# Mutating an antibody Fv against the lyase DddL

The starting design was an antibody Fv modelled against DddL, a putative dimethylsulfoniopropionate lyase from Cereibacter sphaeroides.

Target sequence: MHSLSERVEQLRLNDCPDWLYLLHEFDALYRQGSDGGSRPIRTHRKRVRDSLALIVEANPAVNDRPPEVKPVTAHLGRALDLGERGAVQGMSRALARVAGRLTWEYGYEKVPKALARKYAYCEILGPRGPICAERLILGFVLFAPSTTYPQHSHKDIEESYISVAGAWSENDAAVHAPGSLILNRPGLEHRITTGDLSPCLLAYAWTGSEERLNQPGMKLSSPRKARIEKGI

Starting design: VH: EVQLVQSGAEVKKPGESLKISCKASGYSFTSYWINWVRQMPGKGLEWMGRIYPDDSDTNYAGKFKDQVTISADKSISTAYLQWSSLKASDTAMYYCAKLWDSYSHFDSWGQGTLVTVSS VL: DIQMTQSPSSLSASVGDRVTITCRASQYINYHLNWYQQKPGKAPKLLIYDADELNFGVPSRFSGSGSGTDFTFTISSLQPEDIATYYCQQYSNRPWTFGQGTKVEIK

Here is the predicted structure of the unmutated complex.
Amino acid sequence: MHSLSERVEQLRLNDCPDWLYLLHEFDALYRQGSDGGSRPIRTHRKRVRDSLALIVEANPAVNDRPPEVKPVTAHLGRALDLGERGAVQGMSRALARVAGRLTWEYGYEKVPKALARKYAYCEILGPRGPICAERLILGFVLFAPSTTYPQHSHKDIEESYISVAGAWSENDAAVHAPGSLILNRPGLEHRITTGDLSPCLLAYAWTGSEERLNQPGMKLSSPRKARIEKGI
Amino acid sequence: EVQLVQSGAEVKKPGESLKISCKASGYSFTSYWINWVRQMPGKGLEWMGRIYPDDSDTNYAGKFKDQVTISADKSISTAYLQWSSLKASDTAMYYCAKLWDSYSHFDSWGQGTLVTVSS
Amino acid sequence: DIQMTQSPSSLSASVGDRVTITCRASQYINYHLNWYQQKPGKAPKLLIYDADELNFGVPSRFSGSGSGTDFTFTISSLQPEDIATYYCQQYSNRPWTFGQGTKVEIK
């Protein structure tokens, strides 16, 4: 007999307490400083939390993904240890409970070769799962020590990063504390630089149009060259 | 201060071509979508389409696809809406509008360009 | 395409009255809803974004609420300068679509 086919019920978020716990820590992370900061930052935090609340209430599907590692993931254990001793230890503990099930990848953008050993992304909630969602993408990015990462603003989305563990700076400014947020606004450039002694773990969120968030890896057809005004 | 200044009113005959403009200032023109919105006489607002000036990525609402062309010249911070052959049903007010962020709401509007197409 | 249905199409009220306008989306749009005011001969002006966030400089008598498919716009105490047409607009999926408008007049 060749095959052992089993009928498997669709897992849902309420059946997955470790994933649900991690999402509660995301809500807590985005709640911090919600009554302070600039209007763009307050608006973004509210968008993330409102979307997350609606997604959790809907009890979405949870689809396992094959675990995957990247060179930077050798740093994950130390990053989690640092985070557990810091101000956002609940998030580090929640992530640790699912660490062996994570799929580390380079995200939805083309990876610069100079950075391939120095960072990776892990989606937690979004169209790739494991927690299926159409109107929000959540995850983590892990940086090696001594990494400089240029961020680019994106059409149709808004991206934020919040520190979970490790030291980093934005545009060579002062070191950001855990819970600090970078918002990737149009017309602004951000450069993340991590310290030389420890890895850095950031939570990230994408808000945006539903169309873009449902197909974040597909580049919309855009001519490389500007559309040419035809003989009018 | 963000400003969108549109070209003046136009009176045209059916079959004529037309290109109207929206000149932007006070922000990074290439970093935000510019949108075009139609308002027919006595009617509501209709989103026509948009352009991202940095790379000329364009999107059209289905009813306007192939009916108009949206373009931009980033060297002079100007967006355009054009027709190759106007119809009487193109009589309307046309607004350009800028998004506040990458996707969500129109925080700045041009003053509008009235286009009248009649024989 | 997502259809946005406003109710009522028009209304008349006295200065000081509470005015309520509703907007229903033909499908789920989360919080992705804006409210615009348009006075005769003028461009639209953003009042409320993300269903319930008051835009900068907009008087506090204006408010919005709702999520999902059903949304409400309220003027707590109508003023003479609030004579305008009000539009809801969704930005969840392209094409972006507006409600048909609600014309507000003073009795």

All structures, and all verdicts on whether a mutation helped, hurt or preserved binding, were computed rather than measured. Numbering runs sequentially along each chain, with binder residues labelled heavy or light.

The Fv sat across a charged surface of helices and loops. Heavy D55 and D57 paired with target K155, heavy R50 paired with target D156, and heavy W33 lay against both target residues. On a helical stretch, heavy W100 covered target R39, P40 and T43, while heavy D101, heavy S104 and light D50 converged on target R47. Light D52 and E53 met target K46, and CDR-L1 rested beside target R135.

## Light H32→F

With light H32→F in place, predicted binding stayed about level. The CDR-L1 histidine had grazed target G208, whereas phenylalanine leaned on target R135. Light Y28 and N30 lost their contacts with that arginine as light S92 and N93 gained some, suggesting a reshuffle with little net benefit. The starting design remained the baseline.

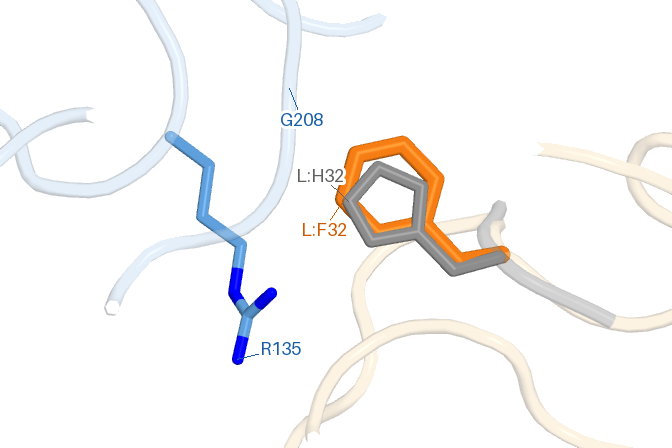
Light H32→F near target R135 and G208, with the old side chain gray, the new one orange and target residues blue. Dashes in these pictures mark polar contacts in a single prediction; the discussion ignores those that don't recur across predictions.

## Heavy T58→Y + light N93→H

Heavy T58→Y + light N93→H was predicted to reduce affinity. Heavy position 58, in CDR-H2, made no stable target contact either way. In CDR-L3, histidine gave up the asparagine's faint touch on target E210 and E211, and CDR-L1 contacts with target R135 also disappeared. With other contacts forming elsewhere, the cause was unclear. The baseline stood.

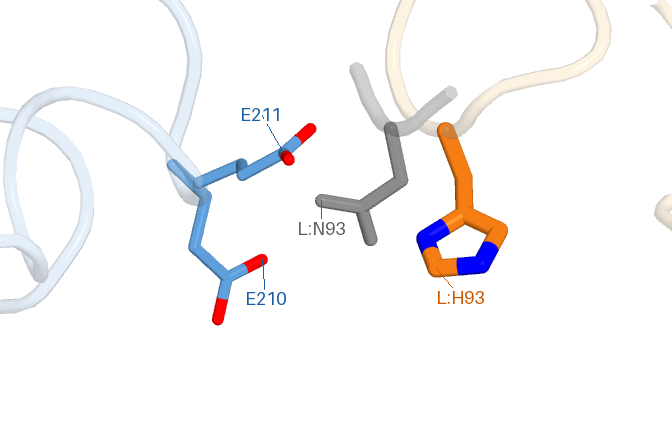
Light N93→H beside target E210 and E211.

## Heavy D57→H + heavy H105→Y

Introducing heavy D57→H + heavy H105→Y sharply lowered predicted binding, and the candidate could not be placed reliably. Heavy D57 had formed a salt bridge with target K155 and a hydrogen bond with target S222, while heavy H105 had only brushed target R47. Lost charge or added bulk in CDR-H3 could have been responsible. Neither mutation was kept.

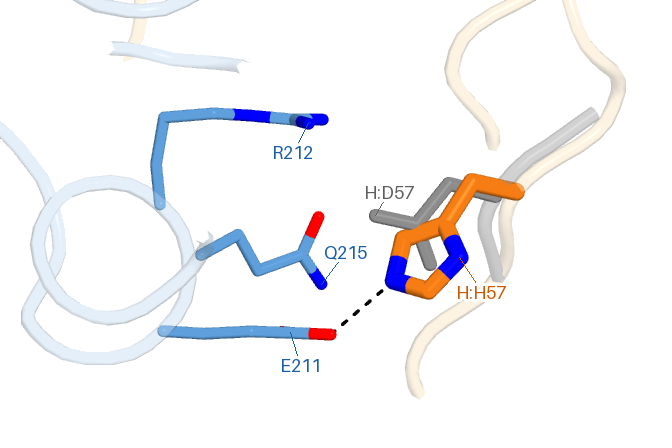
Heavy D57→H, with the old binder laid onto the new pose, near target E211, R212 and Q215.

## Light H32→Y + light N55→D

The next candidate carried light H32→Y + light N55→D, and modelled binding rose slightly. Tyrosine rested on target R135, as phenylalanine had, but also hydrogen-bonded to the backbone of target G208. In CDR-L2, aspartate turned an idle position into a salt bridge with target R39. Either polar contact may have helped, and the pair became the baseline.

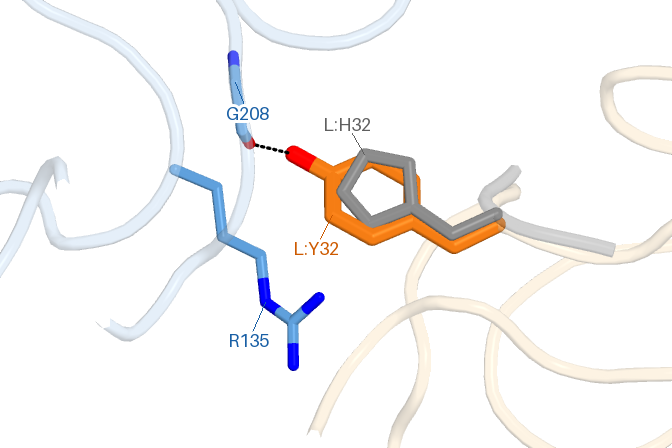
Light H32→Y beside target R135 and G208.

## Heavy D101→N + light Y32→H

After heavy D101→N + light Y32→H, the Fv was expected to bind far more loosely, and no dependable pose emerged. Heavy D101 had paired with target R47, despite lying near the similarly charged target E158. Reverting light Y32 removed the side chain that reached target R135 and G208. Because the starting design had accommodated that histidine, the lost charge was the likelier cause, though it was not tested alone. The baseline was unchanged.

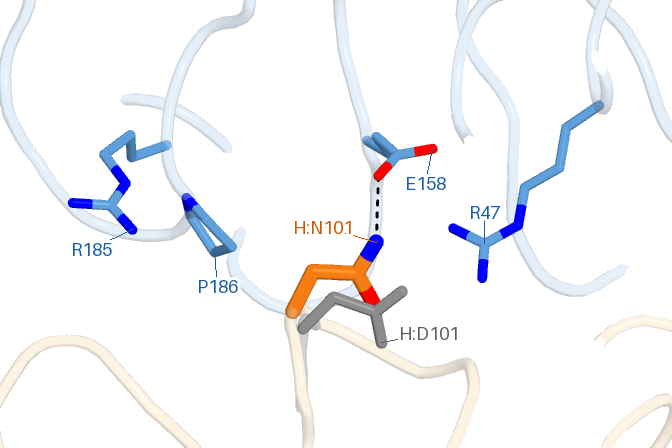
Heavy D101→N among target R47, E158, R185 and P186.

## Light D55→L

With light D55→L in place, predicted binding fell steeply, leaving the pose uncertain. Leucine could not replace the aspartate's salt bridge to target R39. Yet the original asparagine had managed without that bridge, so a hydrophobic side chain may itself have suited this polar spot poorly or disturbed the loop. Aspartate stayed.

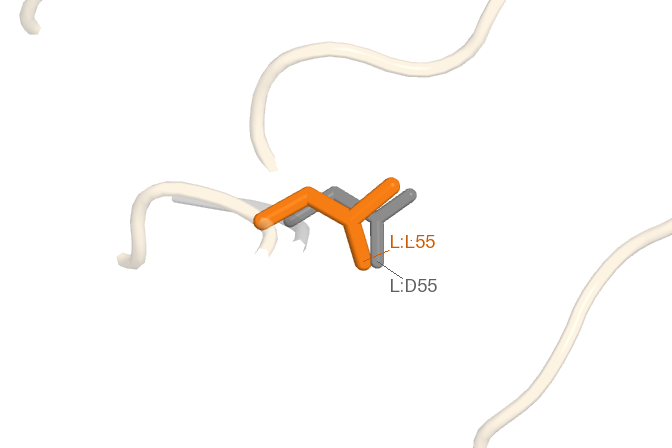
Light D55→L, with the old binder laid onto the new pose and no target residue near enough to draw.

## Light N30→F + light F56→T

Light N30→F + light F56→T was predicted to enhance affinity. In the baseline, light N30 had touched only target R135, while phenylalanine spread across target S51, L54 and I55 as well. Light F56 had skimmed target R39, and threonine hydrogen-bonded to it. A ring on a hydrophobic patch and a hydroxyl beside an arginine both made chemical sense, although their contributions could not be separated. Both entered the baseline.

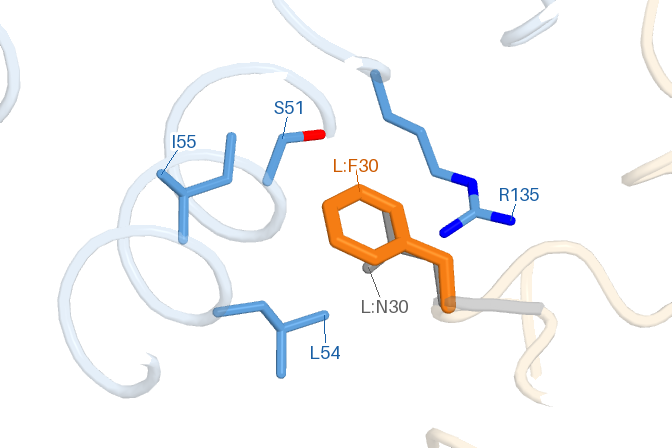
Light N30→F with target S51, L54, I55 and R135.

## Light Y49→W + light E53→D

When light Y49→W + light E53→D was tried, modelled binding dropped. At light framework position 49, tryptophan stayed against target T43 but lost tyrosine's hydrogen bond. The shorter acid at light position 53 kept its salt bridge to target K46. Farther away, heavy Y103 lost contact with target D156 and light Y28 with target R135, perhaps reflecting a small shift in fit. The pair was discarded.

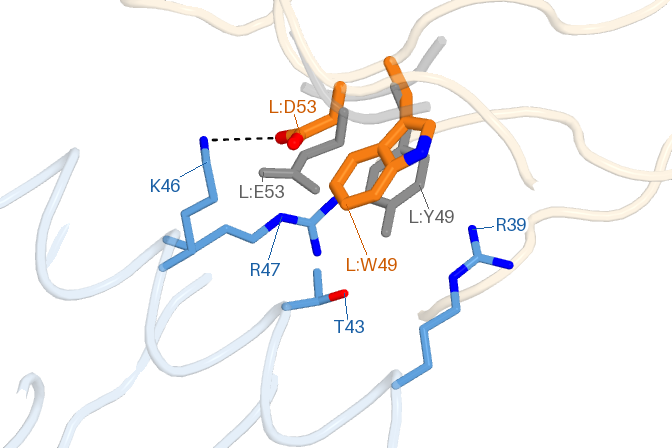
Light Y49→W + light E53→D near target R39, T43, K46 and R47.

## Heavy S104→L + light T56→F

Introducing heavy S104→L + light T56→F greatly weakened predicted binding and gave no trustworthy pose. Both mutations removed hydrogen-bonding hydroxyls, one from heavy S104 facing target R47 and one from light T56 facing target R39. Earlier baselines had tolerated light F56, so leucine crowding the polar network around target R47 seemed the likelier explanation. The baseline held.

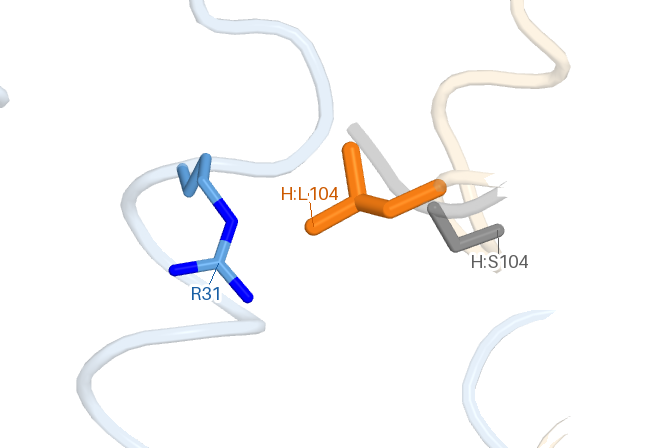
Heavy S104→L, with the old binder laid onto the new pose, near target R31.

## Light Y49→Q + light S92→N

After light Y49→Q + light S92→N, the Fv was expected to bind much as before. Glutamine exchanged tyrosine's contacts with target T43 for a hydrogen bond to target R39. In CDR-L3, asparagine preserved serine's hydrogen bond to target R135. These looked like roughly even polar trades, and neither was carried forward.

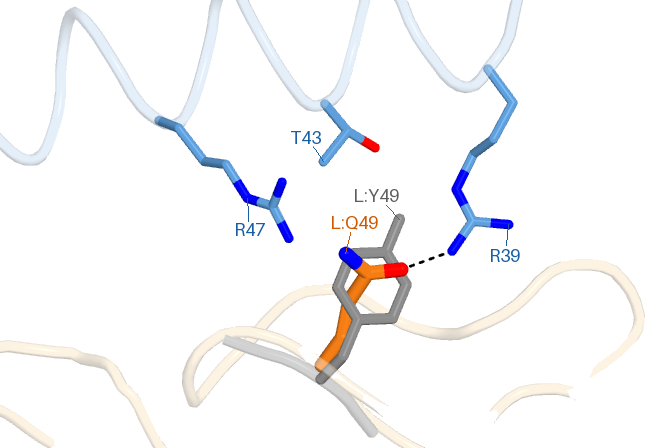
Light Y49→Q beside target R39, T43 and R47.

## Light Y49→W + light S92→N

With light Y49→W + light S92→N in place, computed binding held about steady, so the baseline stayed. Tryptophan again lay on target T43 without a hydrogen bond, while asparagine bonded to target E210 in addition to R135. The earlier drop with this tryptophan may therefore have involved light E53→D, or the asparagine may have offset a cost here.

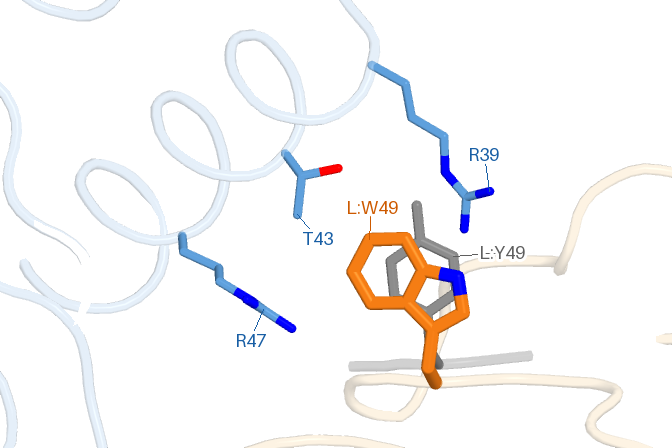
Light Y49→W beside target R39, T43 and R47.

## Light Y28→D + light S92→D

Light Y28→D + light S92→D was predicted to enhance affinity slightly. Light position 28 still reached target R135 through its backbone. At light position 92, a hydrogen bond to that arginine became a salt bridge, though near the negative target E210. Added attraction, partly offset by repulsion, would fit the small gain. This candidate became the baseline.

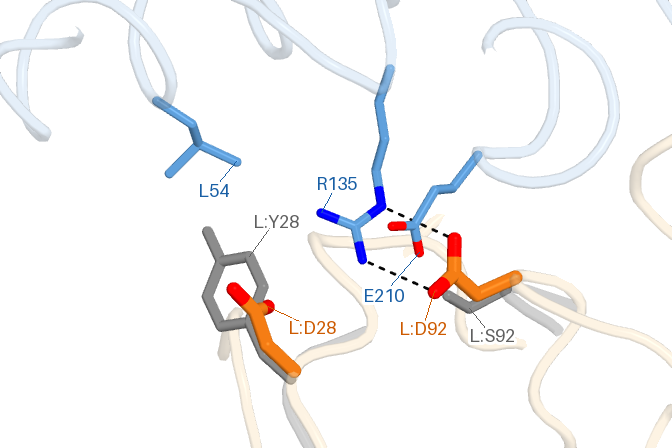
Light S92→D + light Y28→D with target L54, R135 and E210.

## Heavy W33→N + light Y49→D

Heavy W33→N + light Y49→D came next, and modelled binding dropped. In CDR-H1, asparagine retained a hydrogen bond to target D156 but lost tryptophan's broad contact with target K155 and D156 and its bond to the K155 backbone. Light D49 let go of target T43 and scarcely reached target R39, which also lost its bond to light T56. Either site could have contributed, and the pair was set aside.

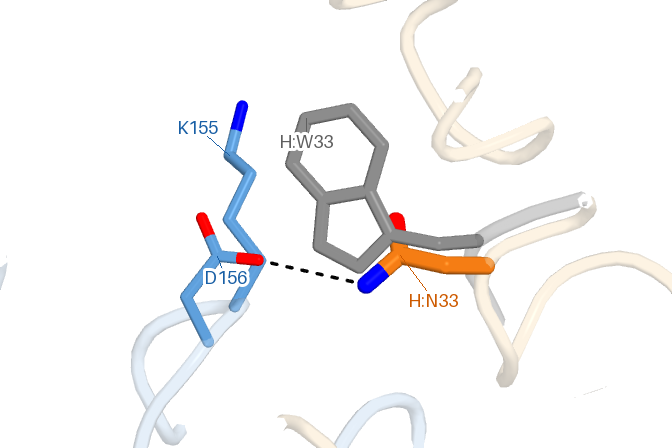
Heavy W33→N beside target K155 and D156.

## Heavy S102→A + light D28→W

After heavy S102→A + light D28→W, predicted binding was about the same. In CDR-H3, alanine lost serine's hydrogen bond to the target I157 backbone. Possibly in compensation, it nestled against target D156, I157, E158 and P186, and its own backbone bonded to target E158. Light W28 kept the backbone bond to target R135, as tyrosine and aspartate had. The baseline was retained.

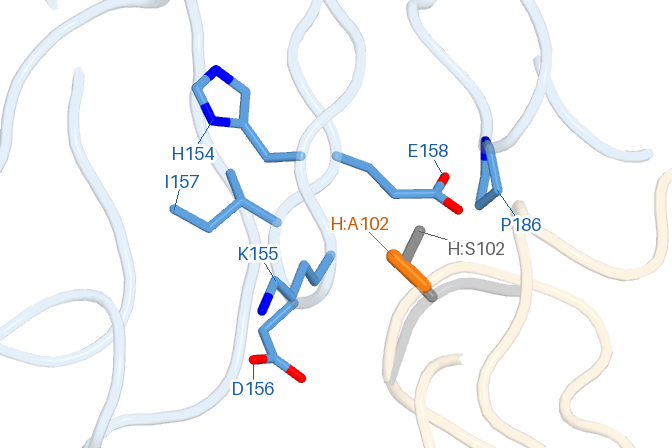
Heavy S102→A among target H154, K155, D156, I157, E158 and P186.

## The final design and what DddL wants

The best design carried light Y28→D + N30→F + H32→Y + N55→D + F56→T + S92→D, with the heavy chain unchanged. It ranked far above the start in predicted binding, and its interface was modelled with confidence.

Final design: VH: EVQLVQSGAEVKKPGESLKISCKASGYSFTSYWINWVRQMPGKGLEWMGRIYPDDSDTNYAGKFKDQVTISADKSISTAYLQWSSLKASDTAMYYCAKLWDSYSHFDSWGQGTLVTVSS VL: DIQMTQSPSSLSASVGDRVTITCRASQDIFYYLNWYQQKPGKAPKLLIYDADELDTGVPSRFSGSGSGTDFTFTISSLQPEDIATYYCQQYDNRPWTFGQGTKVEIK

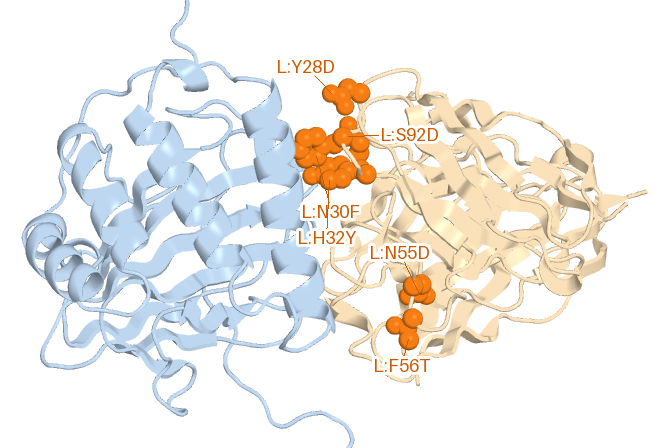
The whole final complex, with the target pale blue, the binder pale orange and side chains that differ from the start as orange spheres.

The predictions favored acids and hydrogen-bonding groups facing the target's basic residues. Heavy D101, heavy S104 and light D50 served target R47, and heavy D55 and D57 served target K155. Light D55 and T56 met target R39, light D52 and E53 met target K46, and light D92 met target R135.

They also favored aromatic rings alongside those charges: light F30 on target L54 and I55, light Y32 between target R135 and G208, heavy W100 on the helix, and heavy W33 and Y103 around target D156. Most mutations came in pairs, so these individual preferences remain inferences.

Light position 28 accepted very different side chains, and heavy position 102 accepted alanine in the pair tested. The changes to avoid, going by the steepest predicted losses, were those that stripped an acid or small hydroxyl facing target R39, R47 or K155, including swaps to leucine in these polar surroundings.